# Reading side-chain swaps in an antibody against a DUF433 protein

The starting design is an antibody Fv, with heavy (HC) and light (LC) variable domains, set against a helical stretch near the N-terminus of a bacterial DUF433 domain-containing protein. All structures and outcomes here come from computer prediction, not from experiment.

Target: MRDKELLERITIDSRVMARKPVIRGTWLTAEYILNLLANGATKEEILEEYKGFTQEDICACILFASKALRKRH

Starting design: VH: QVQLQQSGAELMKPGASVKISCKATGYTFGDFWMEWVKQRPGHGLEWIGEISPEKGFIHYNEKFKGKATFTADKSSNTAYMQLSSLTSEDSAVYYCARDDTRRGEYYDYWGQGTSVTVSS VL: DIKMTQSPSSMYASLGERVTITCKASQDISNGLNWFQQKPGKSPKTLIYRTSNLADGVPSRFSGSGSGQDYSLTISSLEYEDMGIYYCLQDYNDDETFGSGTKLEIK

Numbering is sequential along each chain. Antibody residues carry HC or LC, and unmarked residues are the target's.

HC Glu35, HC Glu50, HC Asp99 and LC Glu96 form salt bridges with Lys4. CDR-H2 lies against Leu7, Ile10, Ile12 and Phe64, CDR-H3 covers Glu5 and Glu8, and CDR-L3 meets Arg2. Each candidate is compared with the template, meaning the best design so far.

## HC D31N

HC Asp31, in CDR-H1, only grazes Glu8. Does removing its charge matter?

The score is essentially unchanged, so the template stays. Asparagine grazes Glu8 too, probably too lightly for the charge to count.

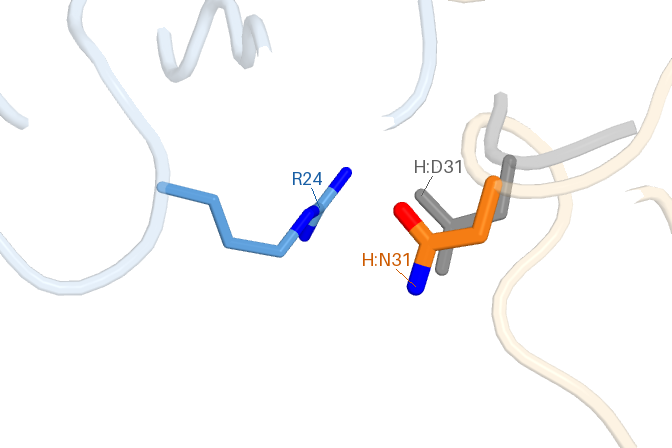
HC D31N near Arg24, with the old side chain gray, the new one orange and target residues blue. Each close-up shows one of several predicted models, with close polar atoms joined by dashes; the description keeps to bonds found in a majority of the models.

## HC E50D

HC Glu50, in CDR-H2, rests against Lys4 and pairs with its charge. What happens with a shorter acid?

This candidate ties with the template and is not kept. Aspartate loses the packing but preserves the salt bridge, which may be the more important contact.

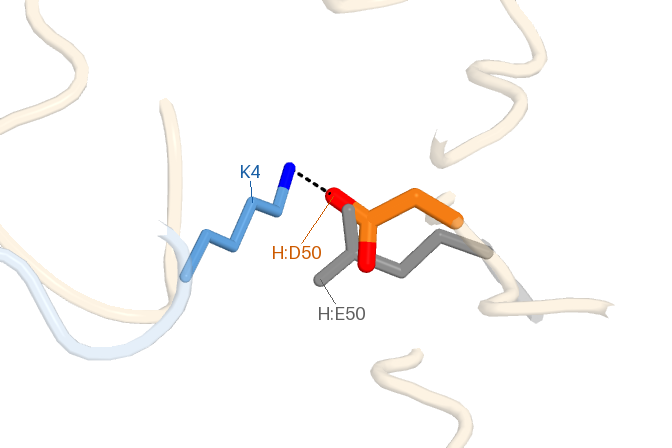
HC E50D beside Lys4.

## HC D31P, D99M and R102Y

HC Asp31 skims Glu8, while in CDR-H3, HC Asp99 bridges to Lys4 and HC Arg102 to Glu8. How do uncharged replacements fare?

They are expected to hurt greatly. No reliable pose emerges, so new contacts cannot be read. Lost charge pairing is a plausible cause, but no single swap can be blamed.

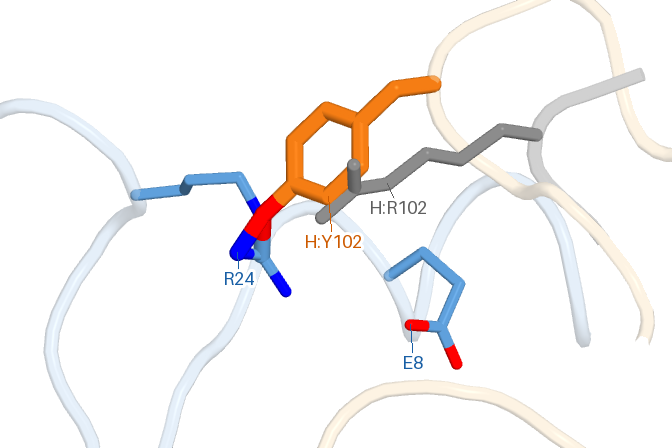
HC R102Y with Glu8 and Arg24.

## HC D99E and Y106F

HC Asp99 pairs with Lys4. HC Tyr106, also in CDR-H3, lies against Arg2 and Lys4 and hydrogen-bonds to Glu5. What do a longer acid and a ring without its hydroxyl do?

The candidate is inferior by the score. Glutamate reaches Arg2 as well as Lys4, but phenylalanine loses the Glu5 bond and hardly meets Arg2. That loss may outweigh the gain, though the swaps are not tested separately.

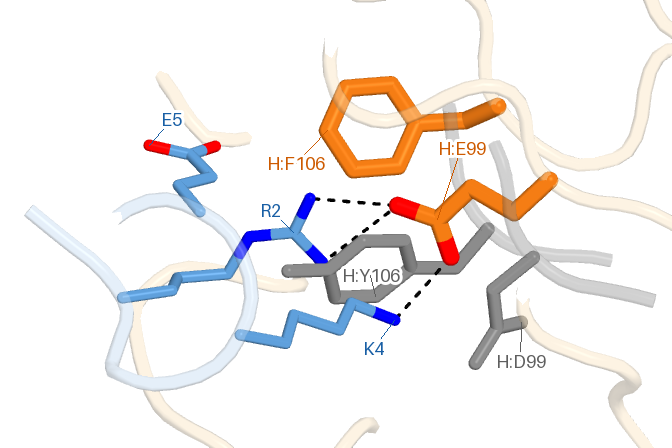
HC Y106F and D99E with Arg2, Lys4 and Glu5.

## HC T101V and G104K

In CDR-H3, HC Thr101 sits against Lys4, Glu5 and Glu8, hydrogen-bonding to the last, while HC Gly104 scarcely reaches Glu5. How do valine and lysine compare?

Together they are expected to help, and this candidate becomes the template. Valine keeps the packing without the hydrogen bond, and lysine now lies against Glu5. Added contact and a positive charge beside an acid could explain the joint gain.

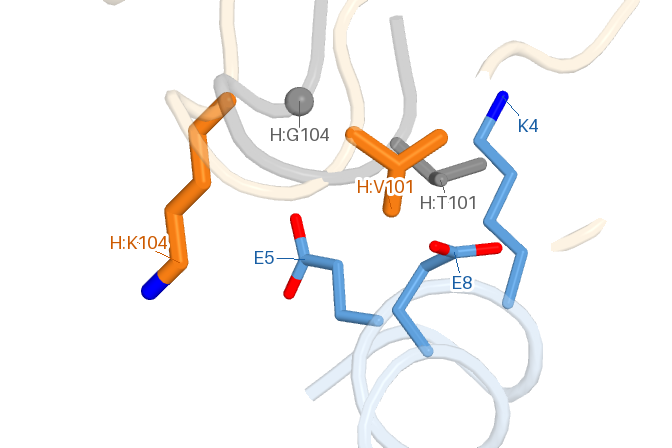
HC T101V and G104K with Lys4, Glu5 and Glu8.

## HC G56D, F57L and R102I

In CDR-H2, HC Gly56 has no lasting contact, and HC Phe57 leans on Leu7, Phe64 and Lys67. HC Arg102 bridges to Glu8, near the like charge of Arg24. Does changing all three shift the balance?

The score hardly moves, and the template stands. Aspartate makes no steady contact, leucine meets the same partners as phenylalanine, and isoleucine still touches Glu8. Gains and losses may cancel.

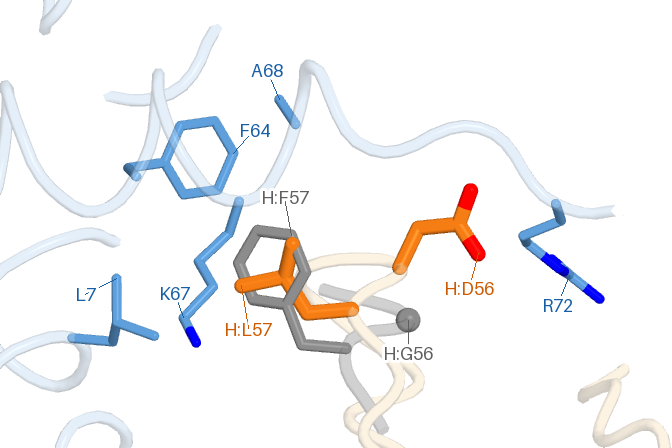
HC F57L and G56D with Leu7, Phe64, Lys67 and Ala68.

## LC D94E

LC Asp94, in CDR-L3, forms a salt bridge with Arg2 and touches the similarly charged Asp3. What does an extra methylene do?

It yields a candidate superior by the score, which is the new template. Glutamate keeps the bridge, packs against Arg2 and hydrogen-bonds to the Asp3 backbone. Longer reach probably allows this closer fit, although the like charges remain neighbors.

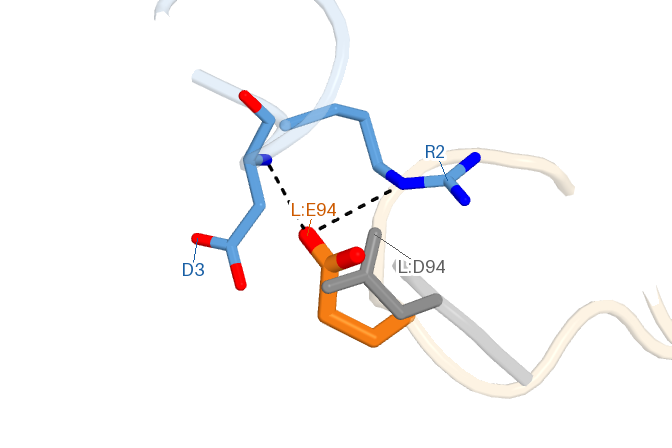
LC D94E with Arg2 and Asp3.

## HC F57Y and V101L

HC Phe57 contacts Leu7, Phe64, Lys67 and Lys71, and HC Val101 contacts Lys4, Glu5 and Glu8. Is there room for larger side chains?

The pair is expected to hurt and is dropped. Both keep their partners, and tyrosine adds a hydrogen bond to the Phe64 backbone. However, HC Trp33 and HC Lys55 lose polar contacts with Glu8, so the added bulk may disturb the fit nearby.

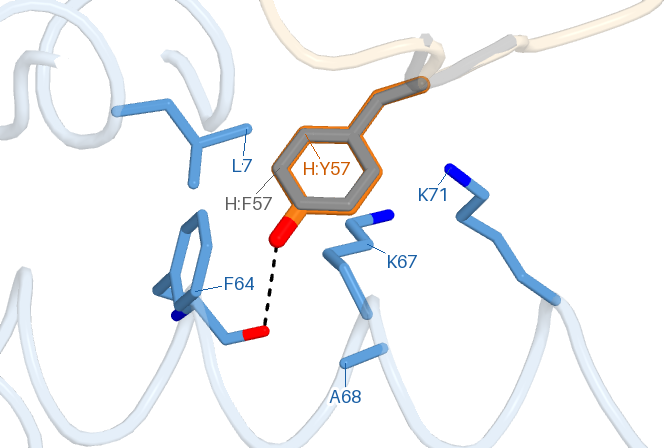
HC F57Y with Leu7, Phe64, Lys67, Ala68 and Lys71.

## HC K55E, R102P and Y106F

HC Lys55, in CDR-H2, lies against Leu7, Ile10 and Phe64, bonds to the Leu7 and Ile10 backbone, and bridges to Glu8. HC Arg102 also bridges to Glu8, and HC Tyr106 bonds to Glu5. What follows from replacing them?

By the score, the result is far inferior. Glutamate retains only a main-chain bond to Lys71. Proline and phenylalanine still pack, but lose their polar links. An acid probably suits the hydrophobic patch poorly, though all three swaps may contribute.

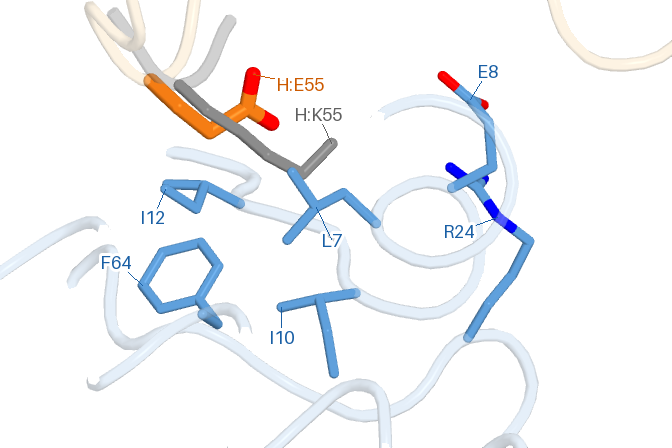
HC K55E with Leu7, Glu8, Ile10, Ile12, Arg24 and Phe64.

## HC D31K, HC K55F and LC N93S

HC Asp31 brushes Glu8, HC Lys55 spans the hydrophobic patch and Glu8, and LC Asn93, in CDR-L3, bonds to Arg2 through its main chain. How does this combination perform?

It is superior by the score and takes over as the template. Phenylalanine settles against Ile10, Ile12 and Phe64, the new lysine hydrogen-bonds to Thr11 despite nearby Arg24, and serine keeps the main-chain bond. A ring on nonpolar surface is an appealing explanation, but the credit is shared.

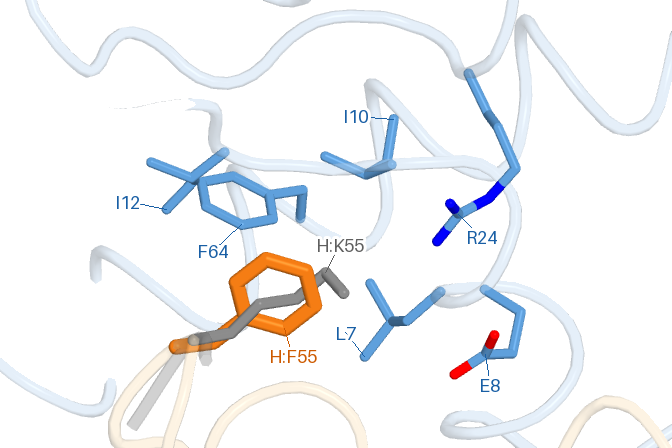
HC K55F with Leu7, Glu8, Ile10, Ile12, Arg24 and Phe64.

## HC D99F

HC Asp99 is among the acids surrounding Lys4. Can an aromatic ring take its place?

This swap is expected to hurt severely, and the complex can no longer be placed with confidence. Phenylalanine probably crowds the charged pocket while removing a partner for Lys4. The earlier methionine candidate also lacked a dependable pose, whereas the glutamate one kept its bridge.

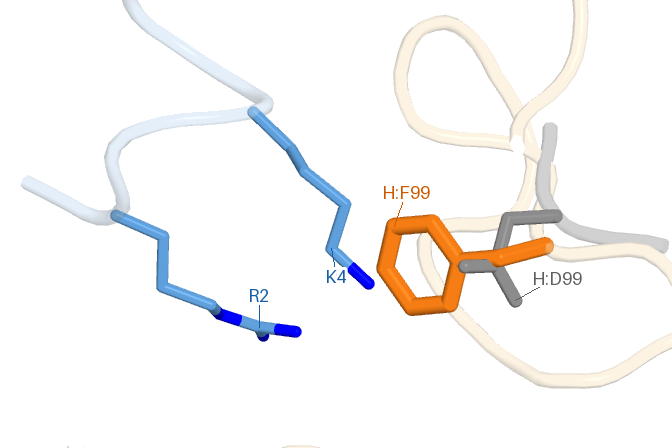
HC D99F with Arg2 and Lys4.

## HC R102I

HC Arg102 now lies against both Glu8 and Arg24, despite sharing the latter's charge. What does isoleucine do on its own?

The score rates it inferior, so arginine stays. Isoleucine touches only Glu8, suggesting that arginine's reach outweighs any repulsion. The earlier tie involving this swap had other changes and a different template.

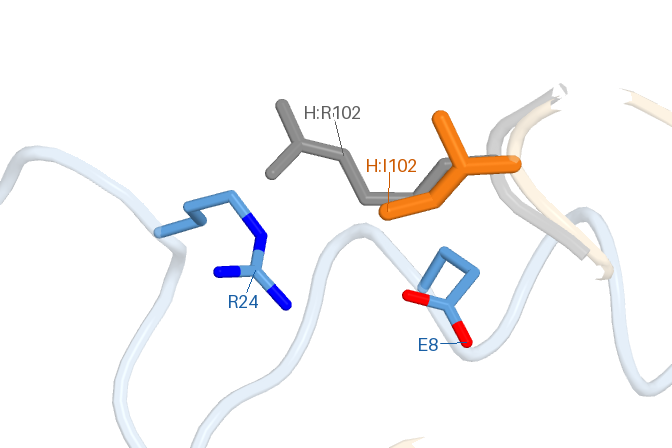
HC R102I with Glu8 and Arg24.

## HC F55Y and R102Q

HC Phe55 covers Ile10, Ile12 and Phe64, and HC Arg102 spans Glu8 and Arg24. How do tyrosine and glutamine compare?

This candidate is inferior by the score. Tyrosine trades packing on Ile10 for a bond to its backbone, while glutamine leaves Arg24 and only grazes Glu8. Reduced packing at either site could be responsible.

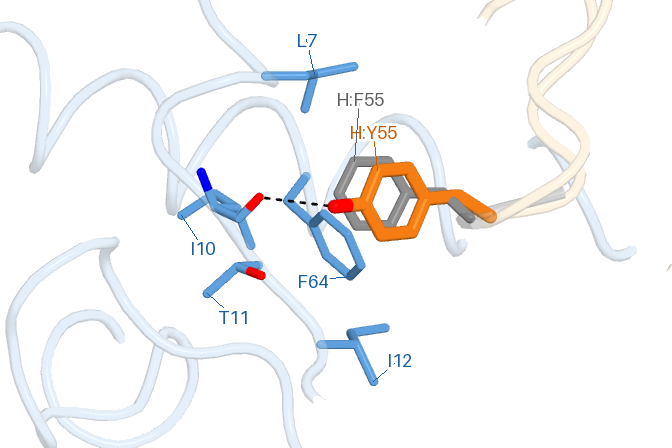
HC F55Y with Leu7, Ile10, Thr11, Ile12 and Phe64.

## HC F57Y, V101E and K104H

HC Phe57 rests on Leu7 and the helix from Phe64 to Lys71. HC Val101 touches Lys4, Glu5 and Glu8, and HC Lys104 touches Glu5. What comes of swapping them together?

The set is expected to hurt badly, and it gives no trustworthy pose. With no contacts to inspect, one guess is that the new glutamate repels Glu5 and Glu8 just as the lysine's charge is removed.

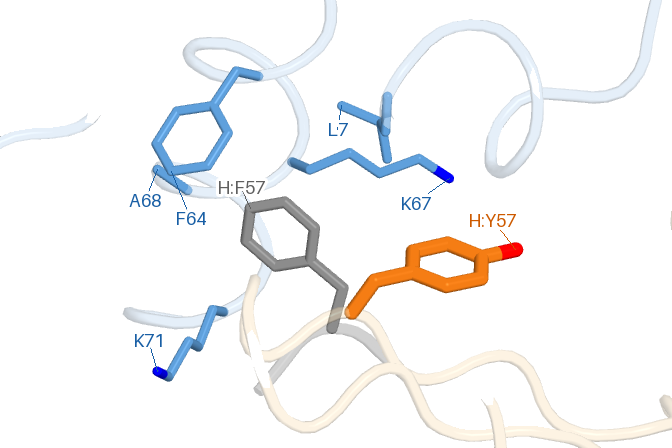
HC F57Y, laid onto the template's pose, with Leu7, Phe64, Lys67, Ala68 and Lys71.

## HC F55L, R102I and K104D

HC Phe55 sits on Ile10, Ile12 and Phe64, HC Arg102 on Glu8 and Arg24, and HC Lys104 on Glu5. What do smaller side chains offer?

The score places this candidate far below the template. Leucine gains Leu7 but loses Phe64, isoleucine again misses Arg24, and aspartate brings a negative charge close to Glu5. Repulsion there probably adds to the lost packing.

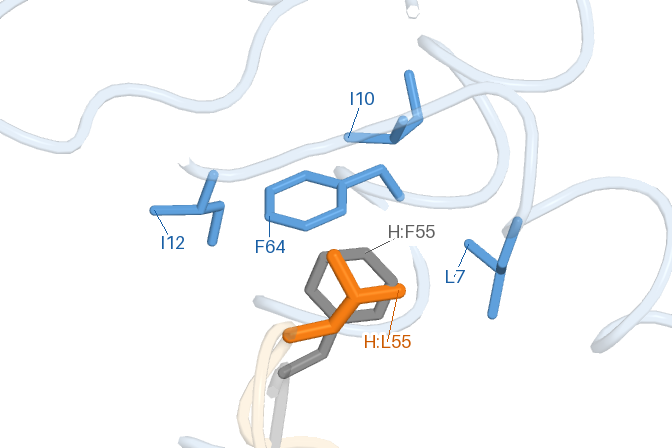
HC F55L with Leu7, Ile10, Ile12 and Phe64.

## The resulting design

The best design carries HC D31K, K55F, T101V and G104K with LC N93S and D94E. It is far superior to the start by the score, and its interface is predicted with confidence.

Final design: VH: QVQLQQSGAELMKPGASVKISCKATGYTFGKFWMEWVKQRPGHGLEWIGEISPEFGFIHYNEKFKGKATFTADKSSNTAYMQLSSLTSEDSAVYYCARDDVRRKEYYDYWGQGTSVTVSS VL: DIKMTQSPSSMYASLGERVTITCKASQDISNGLNWFQQKPGKSPKTLIYRTSNLADGVPSRFSGSGSGQDYSLTISSLEYEDMGIYYCLQDYSEDETFGSGTKLEIK

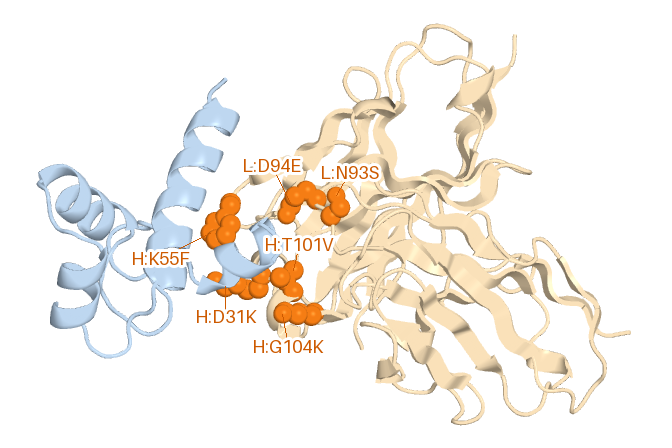
The final complex, with the target pale blue, the antibody pale orange and side chains that differ from the start as orange spheres.

## What this target wants

The predictions favor acids around Lys4 and Arg2: HC Glu35, HC Asp99, LC Glu96, either acid at HC 50, and glutamate over aspartate at LC 94.

Along Glu5 and Glu8, they favor compact HC Val101, long and basic HC Arg102 and HC Lys104, and the hydroxyl of HC Tyr106. On the surface formed by Leu7, Ile10, Ile12 and Phe64, they favor nonpolar packing from HC Phe55 and HC Phe57, though leucine at HC 57 appears tolerable. Apart from HC 50, 99 and 102 and LC 94, the swaps behind these preferences were tested only in combination.

The predictions argue against hydrophobic residues at HC 99, shortening HC Arg102 and, more tentatively, acids at HC 55, 101 or 104 and tyrosine at HC 55 or 57.